Recognition of an ArsR/SmtB family transcription factor by an antibody Fv

The target was a metalloregulator of the ArsR/SmtB family of transcription factors, from Cytophagaceae.

Target sequence, possibly one domain of the protein: MEDEKRVERAAYVLKAVAHPLRIKIIQMLDEHRELNVSTIYKNLNAEQSLISHHLINMRDKGILDIRRSGKNIYYFLVDNAMSEVITCIYKSKVLS

Starting Fv: VH: QVQLVESGPGRVKPSQTLSLTCTVSGDSISKSRRYWNWIRQPAGKELEWIGRIRNSGKAKYNPSLKSRVTISVDRSKNEFSLTLNSVTAADTAVYFCGRDGDGNGLLYWGQGTLVTVSS VL: AIQMTQSPSTLSASVGDRVTITCRASQDNGFPVAWYQQKPGKAPKLLIYDNDELQSGVPTRFSGSGSGTEFTLTISSLQPDDFASYYCQQGSSILTFGRGTKVEIK

Here is the predicted structure of the unmutated complex.
Amino acid sequence: MEDEKRVERAAYVLKAVAHPLRIKIIQMLDEHRELNVSTIYKNLNAEQSLISHHLINMRDKGILDIRRSGKNIYYFLVDNAMSEVITCIYKSKVLS
Amino acid sequence: QVQLVESGPGRVKPSQTLSLTCTVSGDSISKSRRYWNWIRQPAGKELEWIGRIRNSGKAKYNPSLKSRVTISVDRSKNEFSLTLNSVTAADTAVYFCGRDGDGNGLLYWGQGTLVTVSS
Amino acid sequence: AIQMTQSPSTLSASVGDRVTITCRASQDNGFPVAWYQQKPGKAPKLLIYDNDELQSGVPTRFSGSGSGTEFTLTISSLQPDDFASYYCQQGSSILTFGRGTKVEIK
Repeated sequence: MEDEKRVERAAYVLKAVAHPLRIKIIQMLDEHRELNVSTIYKNLNAEQSLISHHLINMRDKGILDIRRSGKNIYYFLVDNAMSEVITCIYKSKVLS
Repeated sequence: QVQLVESGPGRVKPSQTLSLTCTVSGDSISKSRRYWNWIRQPAGKELEWIGRIRNSGKAKYNPSLKSRVTISVDRSKNEFSLTLNSVTAADTAVYFCGRDGDGNGLLYWGQGTLVTVSS
Repeated sequence: AIQMTQSPSTLSASVGDRVTITCRASQDNGFPVAWYQQKPGKAPKLLIYDNDELQSGVPTRFSGSGSGTEFTLTISSLQPDDFASYYCQQGSSILTFGRGTKVEIK
């Protein structure tokens, strides 16, 4: 029964990152350690409110967390797991 | 207290390989989400970022040096290293290792080591 | 690639002067800027990070400001210890340094 709950949690987390913009955000945060909303939406050429929505959602699900530095709020990956999953998918024949 | 110390030969002949090691104390390369950087500065000139590496071994390099440079980590020794191939007199500089702080920017620097490229 | 244009390259000032040093990024990419002080024969010392955050132990006469493509370091009242070279640097993962500003005694 606890193994089935872990499988359901894993599916929930994988579903949470299954969006092109979220994949791009995760890749940026893997490269840059942490970024604020401004840096992310400018580099992705996306609207601020849309990027903020994705960041807040992934934080609420435990994929991202925040660090405060004065007036600035920086998002970062909680661990390397999701970025490694994305890397593995990019190496897969399914993308060819 | 975090300390970084560069070590390596002070002189390298043209066309040979420059190799430097940064020894880290007061922090753990294997456990931290830090950037471990190499920077150089020719006498009287500007700072040049060479590259950085993470504990995972993932590195990024200055595009102007990318074809000649490798940065690596040795987690068991708590060290990271710089290799620069095919050196010329233009590679003569003080070489620093550096680690970021809690925001952007390099908070901890080694004292620097002069590497002279000459016959 | 991002370039940081730092100005002036040399600045002559007297003790007590207000000093302003400017860096312009070639693009508005949102990456943060740090500022360093460097004295001859020494490693750079971090002064400001994340555009405007004062590093612990740095005197409050130092301040950073800016956003977009233009960033400034200000020394509100120059002291004898402040005659040095200053560098801006953009980014956290990939670092781009300005060419530096030497602050000299007038």

The site centred on Asp30 and Glu31 at the end of a helix and on the following loop, His32 to Asn36. It extended to the next helix, to strand residues including Arg67 and Tyr74, and to Leu77 through Asn80. Target residues carry no prefix, whereas H: and L: mark the binder's heavy and light chains, each numbered sequentially. All structures and effects on binding were computed rather than measured, and may be mistaken.

1. The mutation H:p.Asp102Pro, in CDR-H3, was predicted to improve binding. The aspartate had hydrogen-bonded to Arg67 through its backbone, whereas proline only grazed that residue. The contacts did not explain the gain, though proline may have stiffened the loop in a useful shape. This variant became the running best.

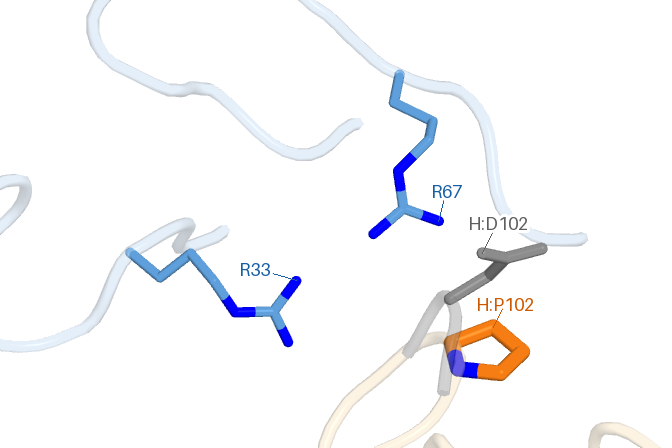
H:p.Asp102Pro beside Arg33 and Arg67, with the old side chain gray, the new one orange and target residues blue. Throughout, dashed lines are the polar contacts of just the one model drawn; a bond that most other predictions lack is treated as absent in the text.

2. At the same position, H:p.Pro102Tyr lowered predicted affinity. Tyrosine lay against Arg67 and hydrogen-bonded to the Arg68 backbone, but H:Arg52 lost its bond to the Glu31 backbone, H:Arg54 its packing against Asp30, and L:Asp50 its bond to Tyr74. Accommodating the large ring apparently cost more elsewhere than it returned locally, and proline stayed.

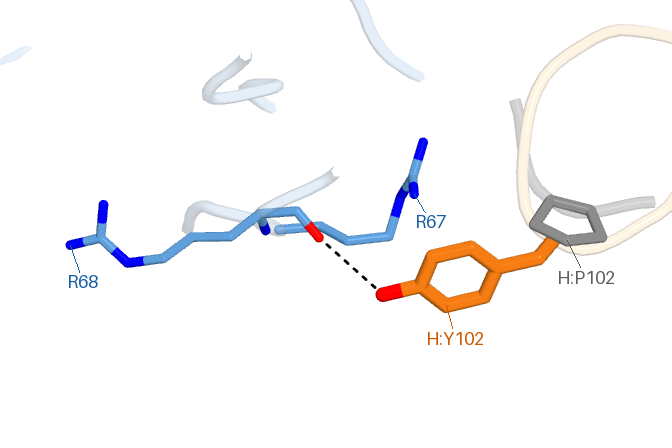
H:p.Pro102Tyr with target residues Arg67 and Arg68.

3. Pairing H:p.Arg33Leu in CDR-H1 with L:p.Ser93Glu in CDR-L3 weakened the modelled interaction. Leucine exchanged a hydrogen bond to Asn80 for packing against the target's Arg33 and Asp79. The serine had fitted against Glu31 and His32 and bonded to the Glu31 backbone; glutamate scarcely reached either. Repulsion from Glu31 was plausible, but neither mutation was tested alone, and the pair was dropped.

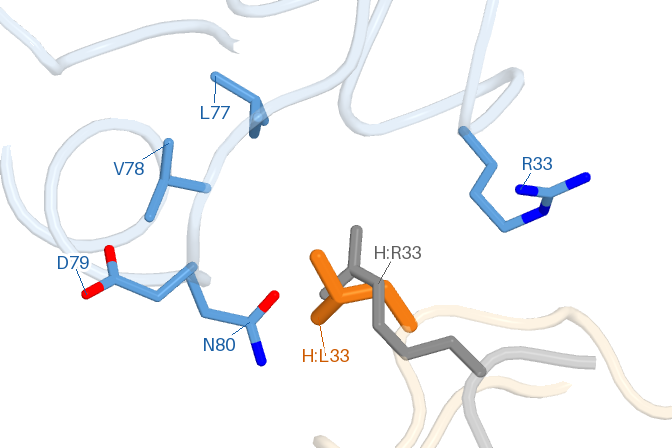
H:p.Arg33Leu with the target's Arg33 and Leu77 through Asn80.

4. The CDR-L1 mutations L:p.Asp28Trp and L:p.Pro32Trp brought a large predicted loss. The aspartate had formed a salt bridge with Lys42, and the proline had brushed Tyr74. The variant could not be placed reliably on the target, so crowding by the bulky indole rings remained a conjecture.

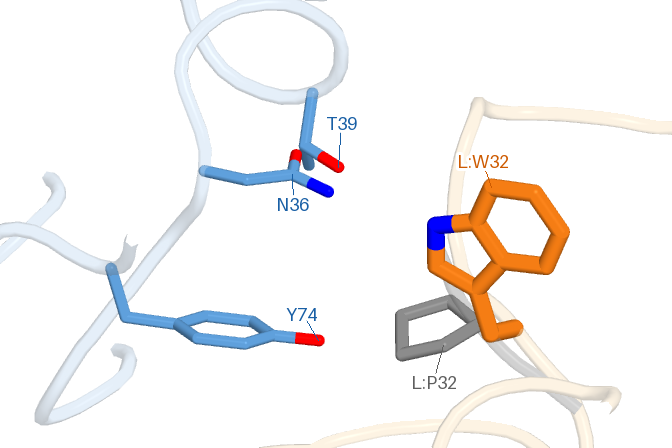
L:p.Pro32Trp near target residues Asn36, Thr39 and Tyr74.

5. Computed binding fell sharply with H:p.Arg33Asn, H:p.Arg54Val and L:p.Gly30Trp. Previously H:Arg33 had bonded to Asn80, and the L:Gly30 backbone to Thr39. H:Arg54, in CDR-H2, had held Asp30 by both its charge and its backbone, which a valine side chain cannot do. No dependable complex emerged to show which change mattered most.

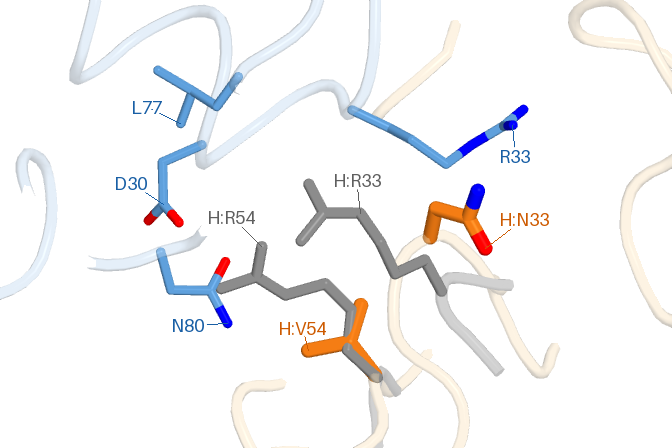
H:p.Arg33Asn and H:p.Arg54Val, superimposed on the earlier design's pose, with the target's Asp30, Arg33, Leu77 and Asn80.

6. Together, H:p.Lys60Asp, H:p.Asp100Leu and L:p.Ser93Met were predicted to impair binding severely. H:Lys60 had formed a salt bridge with Glu31, H:Asp100 had done so with the target's Arg33, and L:Ser93 had bonded to the Glu31 backbone. Reversing the charge beside Glu31 was a likely liability, although the variant's placement was too uncertain to assign new contacts.

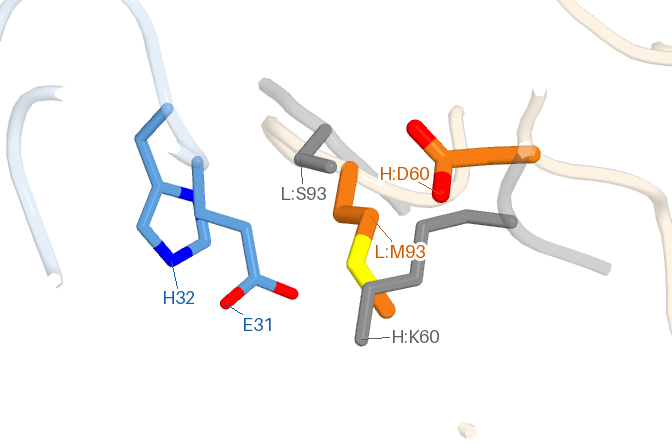
L:p.Ser93Met and H:p.Lys60Asp with target residues Glu31 and His32.

7. With H:p.Arg34His in CDR-H1 and L:p.Gly30Asp in CDR-L1, predicted affinity was higher. Histidine, usually neutral, replaced a positive charge close to the target's Arg33. Where glycine had offered a backbone bond to Thr39, aspartate bonded to Ser38 and took over the Lys42 salt bridge from L:Asp28. H:Asn55 also gained a bond to Asn80. Relieved repulsion, the new polar contacts or both may have helped, and both mutations entered the running best.

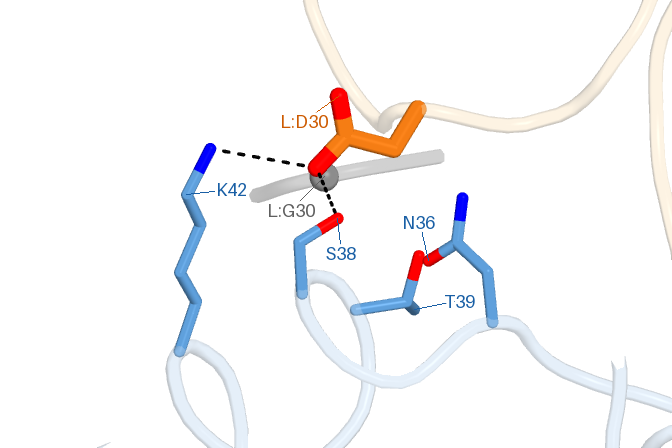
L:p.Gly30Asp among target residues Asn36, Ser38, Thr39 and Lys42.

8. The modelled interaction became much weaker after L:p.Asn29Gly and L:p.Ser93Tyr. Glycine gave up only a glancing contact with Thr39. Tyrosine rested on His32 but lacked the serine's backbone bond to it and its packing against Glu31. The ring may have been too large for that spot, or glycine may have loosened CDR-L1.

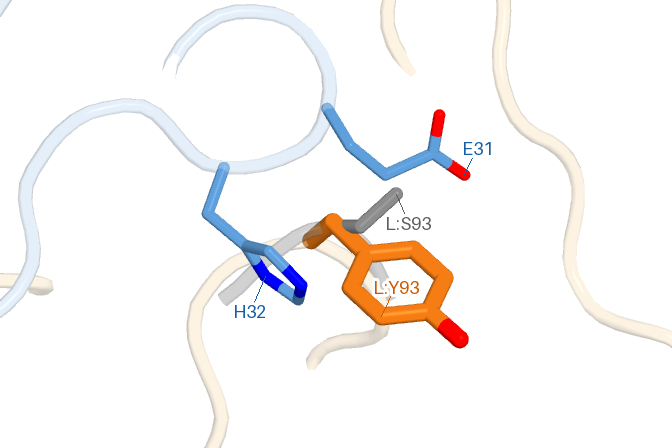
L:p.Ser93Tyr beside the target's Glu31 and His32.

9. The adjacent mutations L:p.Asp30Gln, L:p.Phe31Ser and L:p.Pro32Glu produced a large predicted loss. Glutamine bonded to Thr39 instead of engaging Ser38 and Lys42, and serine offered nothing in place of the phenyl ring that had lain against His32 and Leu35. Glutamate gained packing and a hydrogen bond at Tyr74, seemingly too little to offset the lost charge pairing and nonpolar surface.

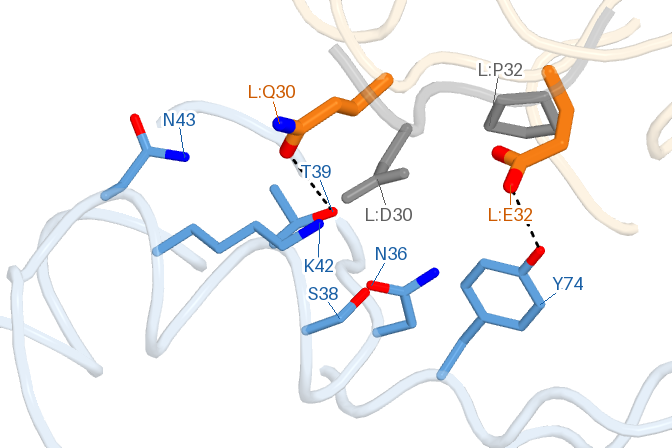
L:p.Asp30Gln and L:p.Pro32Glu with target residues including Ser38, Thr39, Lys42 and Tyr74.

10. Computed binding went up with H:p.Arg33Leu, H:p.Tyr35Phe and L:p.Glu53Lys. Leucine kept the arginine's packing against Leu77 and Asp79 without its hydrogen bonds. Phenylalanine surrendered the tyrosine's bonds to the Glu31 and Arg33 backbone but lay against His32 and Arg33. The lysine, in CDR-L2, skimmed Ser69 and Gly70 as glutamate had. Nonpolar groups cost less to remove from water, which might explain the gain, but no single mutation could be credited. All were carried forward.

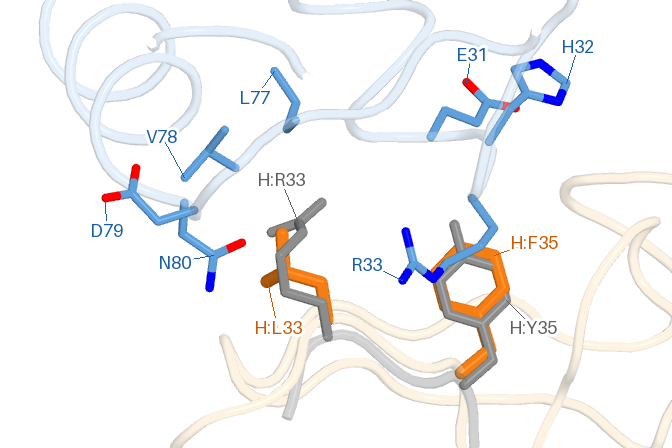
H:p.Arg33Leu and H:p.Tyr35Phe with the target's Glu31 through Arg33 and Leu77 through Asn80.

11. Combining H:p.Arg52Lys, L:p.Asp30Tyr and L:p.Ser92His left predicted affinity far lower. Lysine did not reproduce the arginine's bond to the Glu31 backbone. L:Asp30 had by now been bonding to Asn36 and Ser38, whereas tyrosine met Thr39 and Lys42. Histidine preserved the serine's contacts with His32 and added a backbone bond, but neighbouring L:Ser93 lost its bond to Glu31. The pattern suggested that the placement of hydrogen bonds mattered, even where charge was conserved.

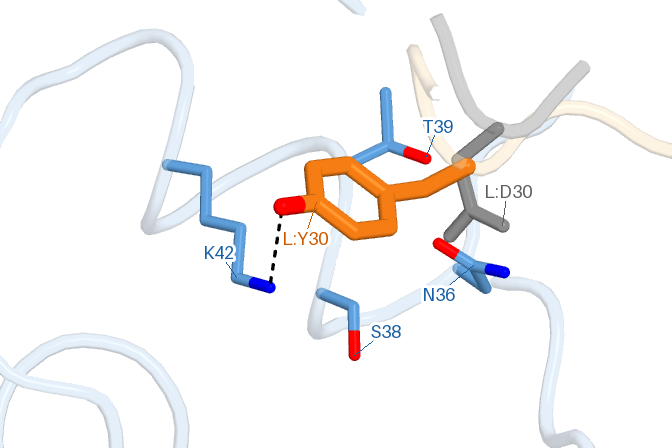
L:p.Asp30Tyr with target residues Asn36, Ser38, Thr39 and Lys42.

12. In CDR-H3, H:p.Asn104Leu left computed binding essentially unchanged. Leucine pressed against the target's Arg33, which asparagine had hardly reached. H:Arg54 also gained packing there, while H:Asp100 lost it. Contact around this arginine seemed merely to have been redistributed, and the running best kept asparagine.

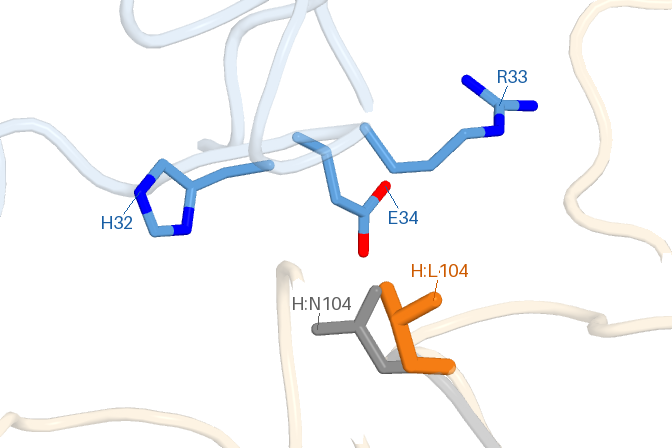
H:p.Asn104Leu beside the target's His32, Arg33 and Glu34.

13. The single mutation H:p.Phe35Gly was predicted to impair binding. The ring had covered His32 and Arg33, and glycine made no lasting contact. H:Arg52 and L:Ser93 also lost their bonds to the Glu31 backbone, and H:Arg54 its salt bridge with Asp30. The ring, which was retained, therefore appeared to help seat the surrounding polar groups.

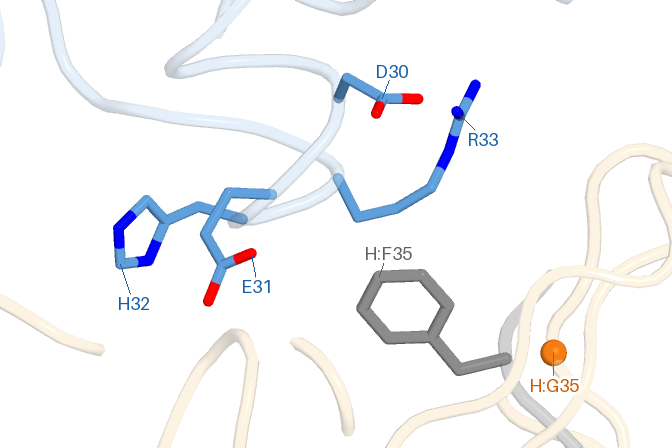
H:p.Phe35Gly with target residues Asp30 through Arg33.

14. In CDR-L3, L:p.Ser92Arg made the modelled interaction far weaker. Serine had nestled against His32 and hydrogen-bonded to it. Arginine reached Glu34 instead and formed a salt bridge, but this brought its charge near the target's Arg33 and Arg67. CDR-H3 lost packing against those arginines and the H:Gly103 backbone bond to Glu34. Repulsion and displacement probably outweighed the new ion pair.

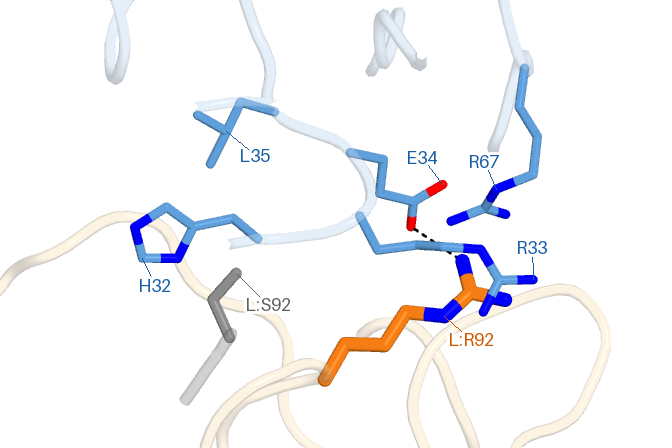
L:p.Ser92Arg with the target's His32 through Leu35 and Arg67.

15. A large predicted loss followed L:p.Asp30Glu and L:p.Asp50Asn. Glutamate, longer by one methylene, engaged Thr39 and formed a salt bridge with Lys42 in place of bonds to Asn36 and Ser38. In CDR-L2, asparagine turned a like-charge approach to Glu34 into a hydrogen bond and leaned on Tyr74, but forfeited the Arg67 salt bridge and the Ser69 bond. Length at the former position or charge at the latter could have been decisive.

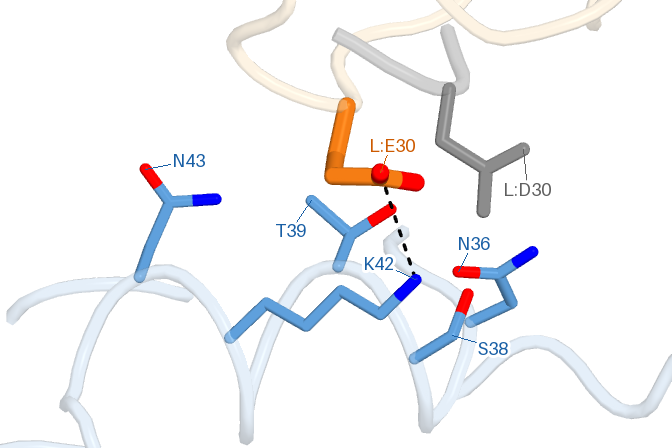
L:p.Asp30Glu among target residues Asn36, Ser38, Thr39, Lys42 and Asn43.

16. Predicted affinity stayed about level with H:p.Asp100Pro. The aspartate's packing and salt bridge with the target's Arg33 disappeared, and proline found no stable partner. Meanwhile H:Leu33 came against that arginine and L:Ser92 bonded to the His32 backbone. The bridge was apparently dispensable or compensated, but the mutation was not adopted.

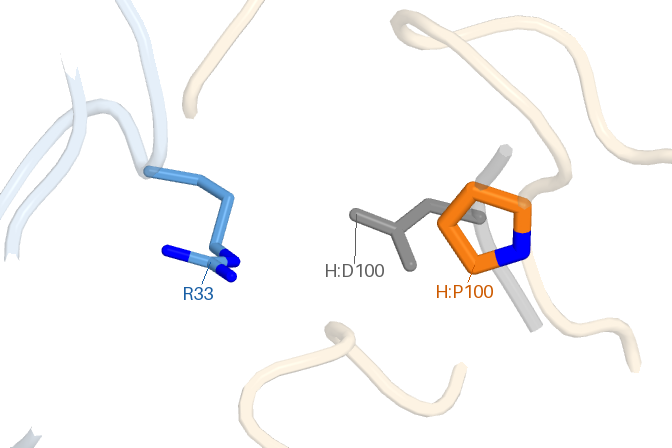
H:p.Asp100Pro beside the target's Arg33.

17. With H:p.Lys60Leu, L:p.Asp50Leu and L:p.Ser93Gln, computed binding dropped steeply. The leucines removed the charges that had paired with Glu31 and Arg67, and glutamine enlarged a residue that had fitted against Glu31 and His32. Any of these could have contributed, and no trustworthy bound arrangement was obtained.

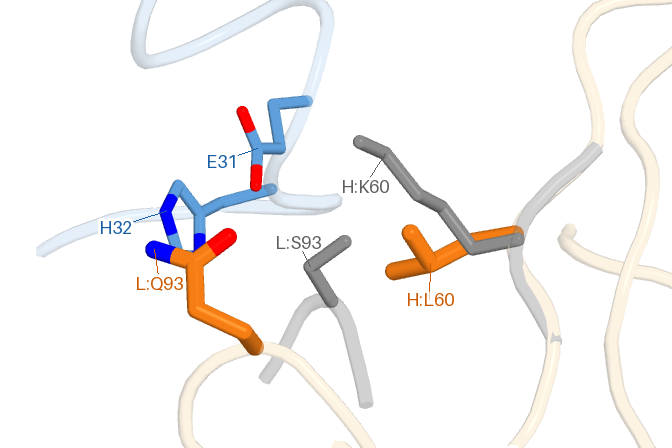
L:p.Ser93Gln and H:p.Lys60Leu, superimposed on the earlier design's pose, with target residues Glu31 and His32.

The best design overall came from trial 10. It carried H:p.Arg33Leu, H:p.Arg34His, H:p.Tyr35Phe, H:p.Asp102Pro, L:p.Gly30Asp and L:p.Glu53Lys. Its interface was modelled with confidence, and its predicted binding was far stronger than that of the starting Fv.

Final Fv: VH: QVQLVESGPGRVKPSQTLSLTCTVSGDSISKSLHFWNWIRQPAGKELEWIGRIRNSGKAKYNPSLKSRVTISVDRSKNEFSLTLNSVTAADTAVYFCGRDGPGNGLLYWGQGTLVTVSS VL: AIQMTQSPSTLSASVGDRVTITCRASQDNDFPVAWYQQKPGKAPKLLIYDNDKLQSGVPTRFSGSGSGTEFTLTISSLQPDDFASYYCQQGSSILTFGRGTKVEIK

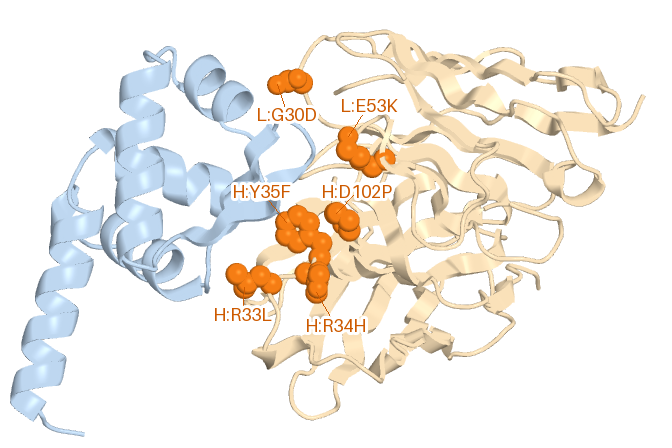
The whole final complex, with the target pale blue, the binder pale orange and side chains that differ from the start as orange spheres.

For this target, the predictions favored a basic CDR-H2 facing the acidic helix end, with H:Arg54 and H:Lys58 at Asp30, H:Lys60 at Glu31, and H:Arg52 at the Glu31 backbone. Around His32 they favored an aromatic ring at H:35 and small hydrogen-bonding residues at L:92 and L:93. On the flanks, they favored aspartate at L:30 for Asn36 and Ser38, aspartate at L:50 for Arg67 and Ser69, proline at H:102 against Arg67, and leucine at H:33 against Leu77 and Asp79. Single mutations supported the preferences at H:35, H:102 and L:92; the rest were inferred from combined mutations or modelled contacts.

The predictions argued against positive charge at L:92, and possibly H:34, near the target's arginines. Every variant that enlarged L:Ser93, exceeded aspartate's size at L:30, or removed the native charge of H:Lys60 or L:Asp50 also showed a predicted loss, though always alongside other mutations. A salt bridge alone was a poor guide, since one was gained with a large predicted loss and another removed with little effect.